Shaping a nanobody against cytochrome c

The target is a cytochrome c from the Bacteroidota/Chlorobiota group: MPAAKQKIDQQIAQGRYLIMIGGCNDCHTPGFDVSGGKMPESEWLTGSSMGFKGPWGTSYPLNLRMLINSMTEDSWVEYARSTKGAPPMPWWALHTMSKSDLSAIYKFVKSLGVKGEAAPAIVLPNETPKTPYILFEPVFPSK

The starting binder is a nanobody: EVQLVESGGGVVQPGGSLRLSCVASRISPIAFQMAWYRQTPGNQRDWLATIEVAKDTSYADSVKGRFTVSRDNAKNTVYLQMNSLRPEDTALYYCRDQNGLYWGQGTLVTVSS

Structure prediction before any mutation:
């Protein structure tokens, strides 16, 4: 294969690996944990309508195939390294990733293409979501 | 459905300033994270700045120190103050609801002598 295509294929493989070990599928791919991690790639990273409810309100795992495919690679890298968003997404993990790792993630997600719909909008703390949700707050047992 | 309407674009000389506005309607609650992007013909959109509902901000290196994003949650409005404008800032500017991934229709900024 031409050297340029071989490098891109290696970046896609690296991106796939980072998506798996980074746990992106755990929240951004509906049913991934129930399947034991055995969902086909065609179904990965489409976002979820399962909310995460806490003091911030109710947040939703974004459709990464829509988000990432809608921006340039350089924009994705800058965004991922600096953005601040809602819990429970581990934004500090994105901030820690190297530029080359984020670029590899971009190439992998780009290779999957766009699929699915946008995740629901955030719900403010004083409102009840109309979607299913996980209560993401510590519960302290009584004495 | 969310509707986002940008305004405030126009023609300005290099070194000038503009303030863009983005009004969100038909959404309750206000989007947790709002963002500004820009697009030149033939290219995908470039991320510029993000602001949370709690008003924390992040910026792309190309605009840091020159652009300031802010929000007025009571008015459901996000602003982009653009200072020290350069010809390369000429683009169609979009706001976006980053949680629901909705786009506005854009407002054109032209920086030229």
């Amino acid at each position: 294969m031409p050297a340029a295509k071989q490098k891109i294929d290696q970046q896609i493989a690296q991106g796939r690996y980072l998506i798996m070990i980074g746990g992106c599928n755990d929240c951004h791919t509906p049913g991934f944990d129930v399947s034991g991690g055995k969902m086909p790639e065609s179904e990965w990273l489409t976002g979820s309508s399962m909310g995460f409810k806490g003091p911030w309100g109710t947040s939703y795992p974004l459709n990464l195939r829509m988000l990432i495919n809608s921006m340039t690679e350089d924009s994705w890298v800058e965004y991922a390294r600096s953005t601040k968003g809602a819990p429970p997404m581990p934004w500090w993990a994105l901030h820690t990733m190297s530029k080359s790792d984020l670029s590899a993630i971009y190439k992998f997600v780009k290779s999957l293409g766009v699929k699915g719909e946008a995740a629901p909008a955030i719900v403010l703390p004083n409102e009840t979501p109309k979607t299913p949700y996980i209560l993401f707050e510590p519960v302290f047992p009584s004495k | 459905e969310v509707q986002l309407v940008e305004s405030g674009g126009g023609v300005v000389q290099p070194g000038g300033s503009l303030r863009l506005s983005c009004v969100a309607s038909r959404i309750s609650p206000i989007a947790f994270q709002m963002a500004w992007y820009r697009q030149t013909p033939g290219n995908q959109r470039d991320w510029l700045a993000t602001i949370e509902v709690a008003k924390d901000t992040s910026y792309a290196d190309s605009v840091k120190g020159r652009f300031t994003v802010s929000r007025d949650n009571a008015k459901n409005t996000v602003y982009l103050q653009m200072n020290s404008l350069r010809p390369e800032d000429t683009a169609l500017y979009y706001c976006r609801d980053q949680n629901g991934l909705y786009w506005g229709q854009g407002t054109l900024v032209t920086v030229s002598s």

The site combines helical residues of the target, including M66, L67, S70, Y79 and S82, with loop segments around T83 to P87 and A118 to L124. The nanobody meets it with both its CDR loops and its framework, and we number sequentially along each chain, without an antibody scheme. All structures and binding outcomes here are computed predictions, and none comes from an experiment. Each variant is built on the working design, the best so far, and compared with it. Mutations are always in the binder.

1. We begin with Q33→L in CDR1. The glutamine hydrogen-bonds to the target's Y79 and T83 and to the backbone of K84. Computed binding goes down, and we keep the starting design. The model cannot place this variant reliably. Leucine's side chain makes no hydrogen bonds, and in this setting nothing seems to make up for them.

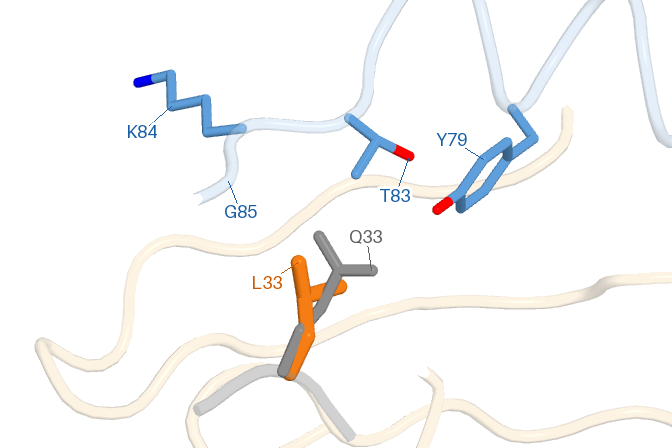
Q33→L beside target Y79, T83, K84 and G85, with the old side chain gray, the new one orange and the target's residues blue. These views use one predicted model apiece and draw its polar contacts as dashes; the text counts only contacts that most of the models share.

2. S58→A changes a CDR2 serine that rests on target S82 and hydrogen-bonds to its backbone. The variant is a better predicted binder and becomes the working design. Alanine still sits against S82, while binder E52 loses its packing on target K84. The contacts don't explain the gain, but they suggest that a small side chain can serve here without the hydrogen bond.

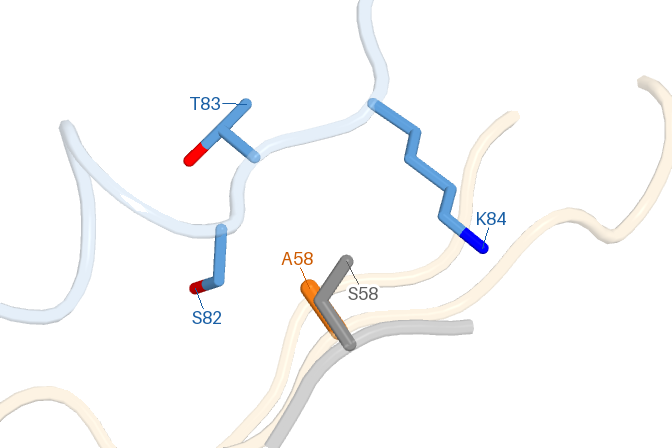
S58→A with target S82, T83 and K84.

3. Next comes F32→P/T50→S. In CDR1, F32 lies against target G85, A86 and I122, and in CDR2, T50 grazes Y79. Computed binding falls sharply, so neither mutation stays. Proline reaches only I122, and serine just brushes T83. Losing the ring's broad cover is a plausible cause, though we cannot separate it from the change at 50.

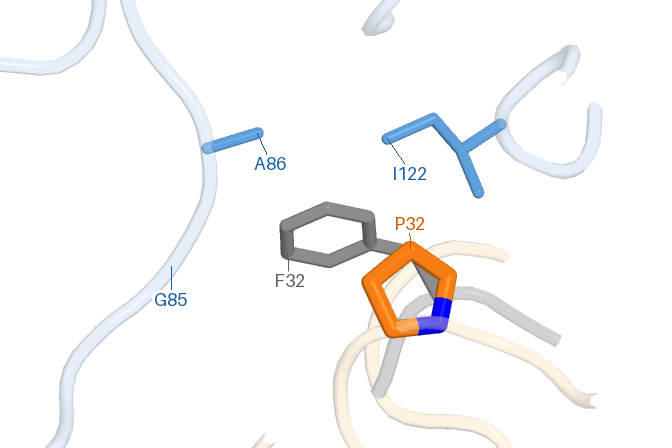
F32→P with target G85, A86 and I122.

4. Now take Q33→L/N99→Q/G100→L. Q33 at this point hydrogen-bonds to target Y79. In CDR3, N99 only skims L62 and A119, and G100 skims A118 and A119. Computed binding goes up, and all three mutations enter the working design. The longer Q99 hydrogen-bonds to the backbones of Y60 and P120 and leans on L62 and I122. L100 covers A121, and L33 rests on T83. Elsewhere in the binder, T50 gains packing on T83 and Q98 a hydrogen bond to Y79. Since Q33→L was unfavorable alone, the CDR3 changes probably compensate for it or alter its surroundings.

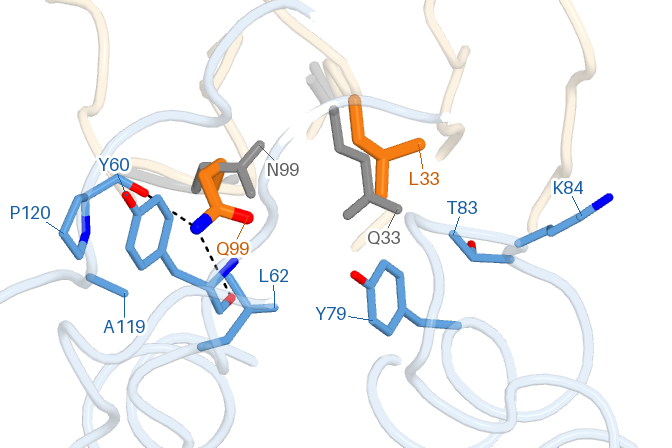
N99→Q and Q33→L with target Y60, L62, Y79, T83, K84, A119 and P120.

5. L101→N puts an amide in CDR3 where leucine nestles against target M66 and L67. This is a much poorer predicted binder, and leucine stays. No dependable pose emerges. A polar side chain is likely a bad match for these two hydrophobic neighbors.

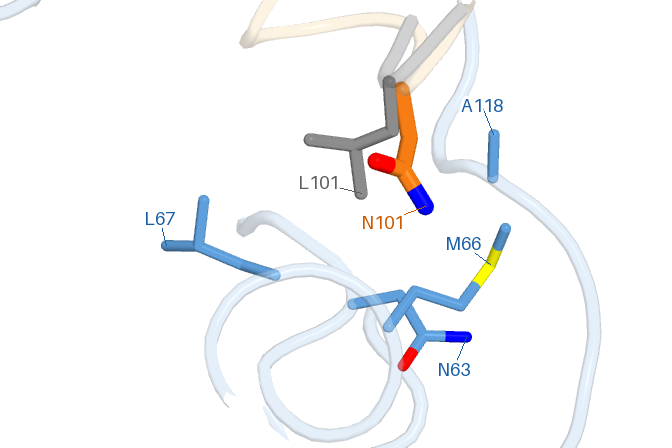
L101→N with target N63, M66, L67 and A118.

6. F32→M/L101→F replaces the ring over target G85, A86 and I122, along with the leucine on M66 and L67. Computed binding drops steeply, and we discard the pair. The model finds no convincing arrangement for the complex. Both new residues are hydrophobic, so shape may be the trouble, at either position or both.

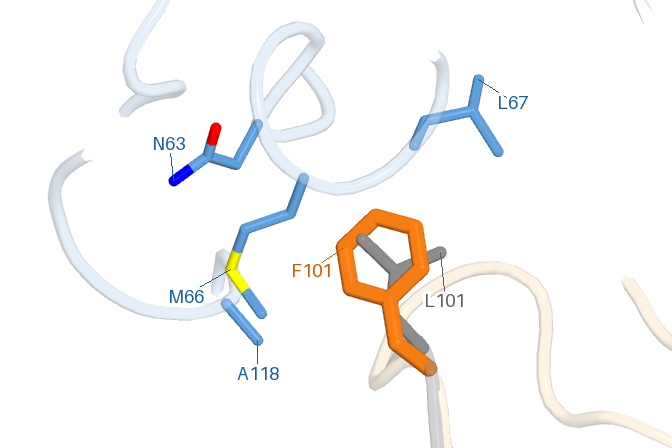
L101→F with target N63, M66, L67 and A118.

7. L33→F enlarges the side chain resting on target T83. Computed binding is essentially unchanged, and the working design keeps L33. The new ring takes over G85 and A86 from binder F32 and also touches I122. Binder P29 and F32 pick up target L124, while binder Q44 gains contact with T72 and loses its hydrogen bond to Y106. It looks like a reshuffling in which gains and losses cancel.

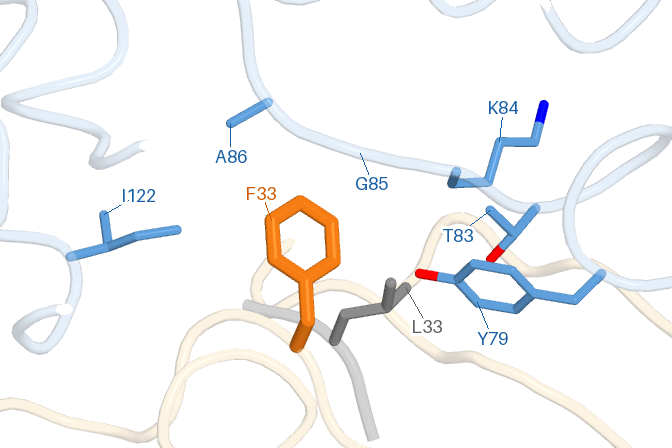
L33→F with target Y79, T83, K84, G85, A86 and I122.

8. R96→S shortens a CDR3 arginine that hydrogen-bonds to target S70. The result is a far poorer predicted binder, so arginine remains. We have no trustworthy pose to inspect. Serine can hydrogen-bond too, but it probably cannot span the distance, and it also gives up arginine's bulk and charge.

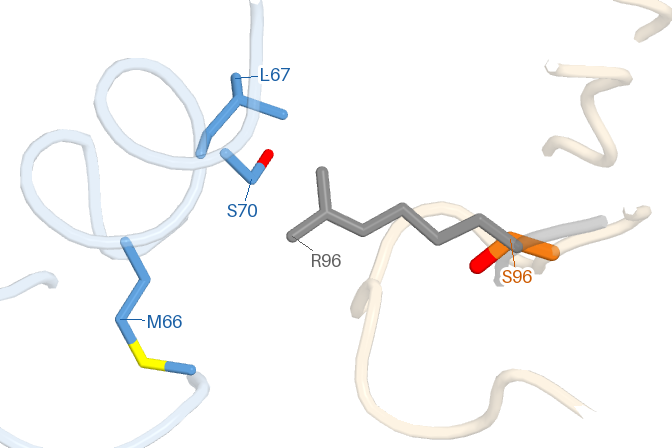
R96→S with target M66, L67 and S70.

9. With A58→L we return to the alanine against target S82. Computed binding goes down a long way, and we hold on to alanine. The complex no longer settles into a clear pose. Serine and alanine both fit here, which suggests that leucine is too large for the space beside the target's helix.

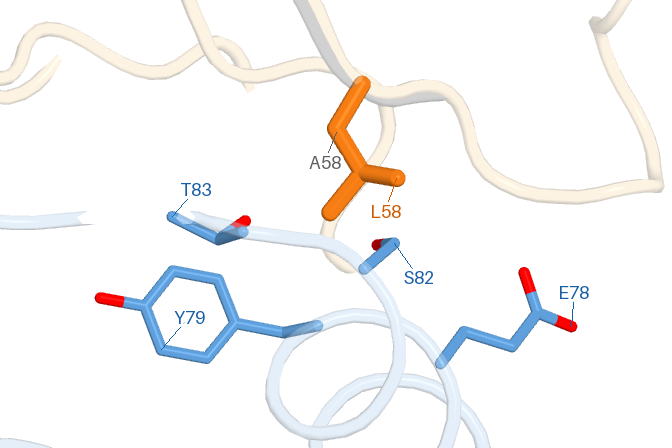
A58→L, laid onto the earlier design's pose, with target E78, Y79, S82 and T83.

10. T50→L changes a threonine that now both packs against target T83 and hydrogen-bonds to it. Again we get a much poorer predicted binder, and T50 stays. The placement of the variant is uncertain. Leucine removes the hydroxyl and adds bulk, and either could spoil a close, partly polar contact.

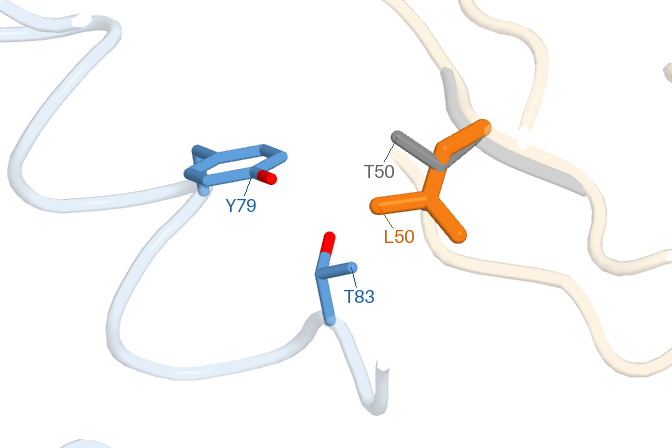
T50→L, laid onto the earlier design's pose, with target Y79 and T83.

11. L101→Y offers target M66 and L67 an aromatic ring in place of the leucine they touch. Computed binding plunges, and the mutation is dropped. The model gives no firm pose. Taken with the asparagine and phenylalanine variants, this suggests that the spot needs leucine's compact shape as well as its hydrophobicity.

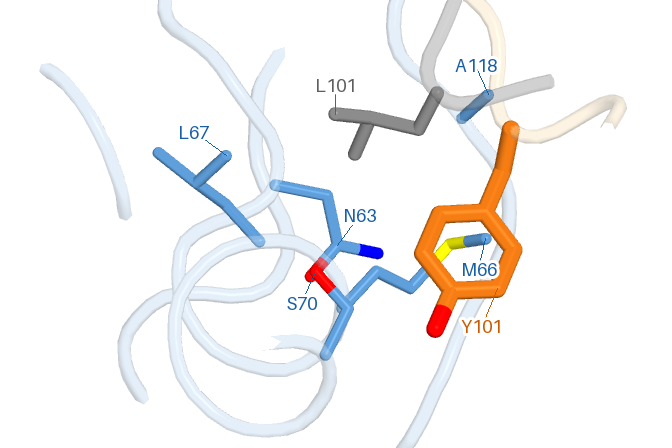
L101→Y with target N63, M66, L67, S70 and A118.

12. Consider I30→L/Q98→N/L101→P. I30 in CDR1 has no lasting contact with the target, Q98 hydrogen-bonds to Y79, and L101 lies on M66 and L67. The combination is a far poorer predicted binder, and none of it is retained. Without a reliable pose, we can only infer why. Proline removes the leucine and constrains the backbone, while asparagine may fall short of Y79.

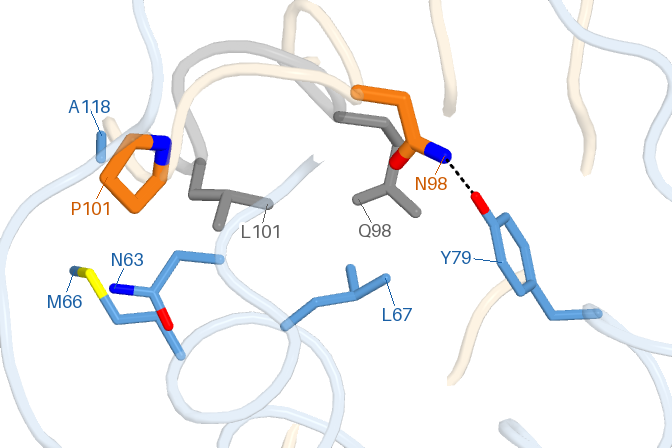
L101→P and Q98→N with target N63, M66, L67, Y79 and A118.

13. Q98→E turns the amide that hydrogen-bonds to target Y79 into a carboxylate of similar length. Computed binding rises, and E98 joins the working design. Glutamate keeps the hydrogen bond and now also packs against Y79. A carboxylate is a strong acceptor for a tyrosine hydroxyl, which may account for the gain.

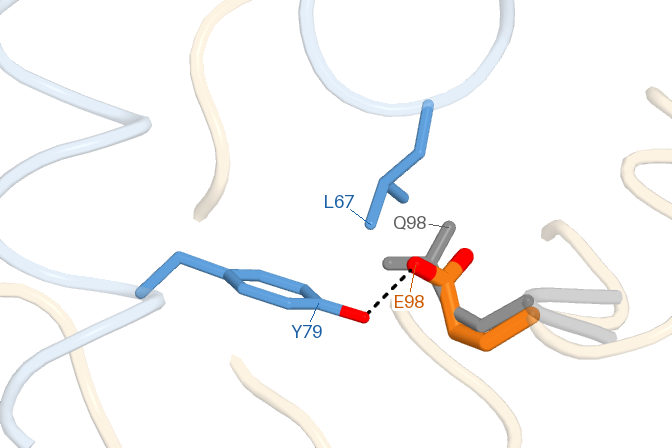
Q98→E with target L67 and Y79.

14. I30→R/F32→Y changes two CDR1 residues: I30, which makes no steady target contact, and F32, on target G85, A86 and I122. This is a better predicted binder, so we carry both mutations forward. Tyrosine covers the same residues as phenylalanine, and arginine only grazes L124. The contacts offer no clear reason for the improvement, and neither mutation can take the credit alone.

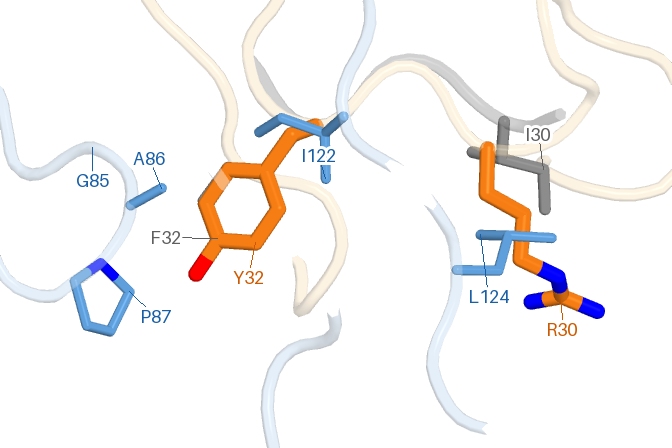
F32→Y and I30→R with target G85, A86, P87, I122 and L124.

15. In Y32→H/D56→R/A58→G, the tyrosine starts on target G85, A86 and I122, D56 in CDR2 forms a salt bridge with K84, and A58 rests on S82. Computed binding goes down, and the working design stands. Histidine leaves G85 and A86, packing on A121 and I122 and hydrogen-bonding to the I122 backbone. Arginine touches K84 but replaces the salt bridge with like charges, and glycine scarcely reaches S82. Binder Q44 also loses its contacts with M71, Y106 and K110. Any of these losses could contribute.

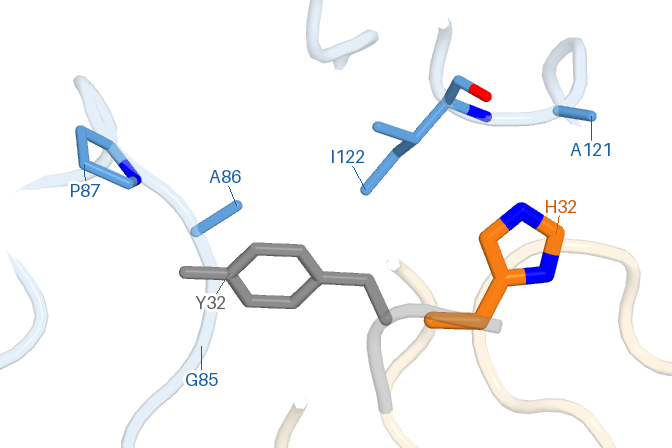
Y32→H with target G85, A86, P87, A121 and I122.

The best design overall is variant 14, which carries I30→R/F32→Y/Q33→L/S58→A/Q98→E/N99→Q/G100→L. It is a far better predicted binder than the start, and its interface is modelled with confidence.

Its sequence is: EVQLVESGGGVVQPGGSLRLSCVASRISPRAYLMAWYRQTPGNQRDWLATIEVAKDTAYADSVKGRFTVSRDNAKNTVYLQMNSLRPEDTALYYCRDEQLLYWGQGTLVTVSS

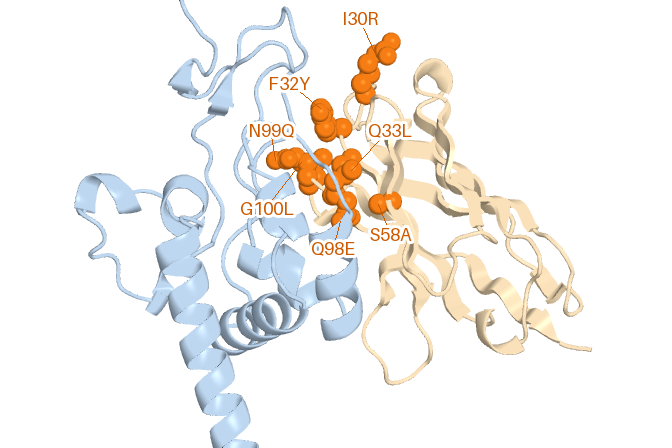
The whole final complex, with the target pale blue, the binder pale orange and the side chains that differ from the start as orange spheres.

So what does this target want? In CDR3, the predictions favor leucine at 101 against target M66 and L67, arginine at 96 reaching S70, and glutamate at 98 on Y79. Glutamine at 99 and leucine at 100 extend the interface toward target Y60 and P120 to I122, though they are only tested together, alongside L33.

In CDR1, the predictions favor tyrosine or phenylalanine at 32 over target G85, A86 and I122. Position 33 accepts leucine or phenylalanine once CDR3 carries Q99 and L100. In CDR2, they favor threonine at 50 against T83 and alanine at 58 against S82, with D56 pairing with K84. Framework residues Y37, Q44 to W47 and D61 supply further contacts, around target M71, T72, S75 and E78, but no variant tests them.

The predictions argue against bulk at 50 or 58, a short side chain at 96, and polar or aromatic replacements at 101. With less certainty, because these changes come in combinations, they also discourage proline at 32 or 101, methionine or histidine at 32, and a positive charge facing the target's K84.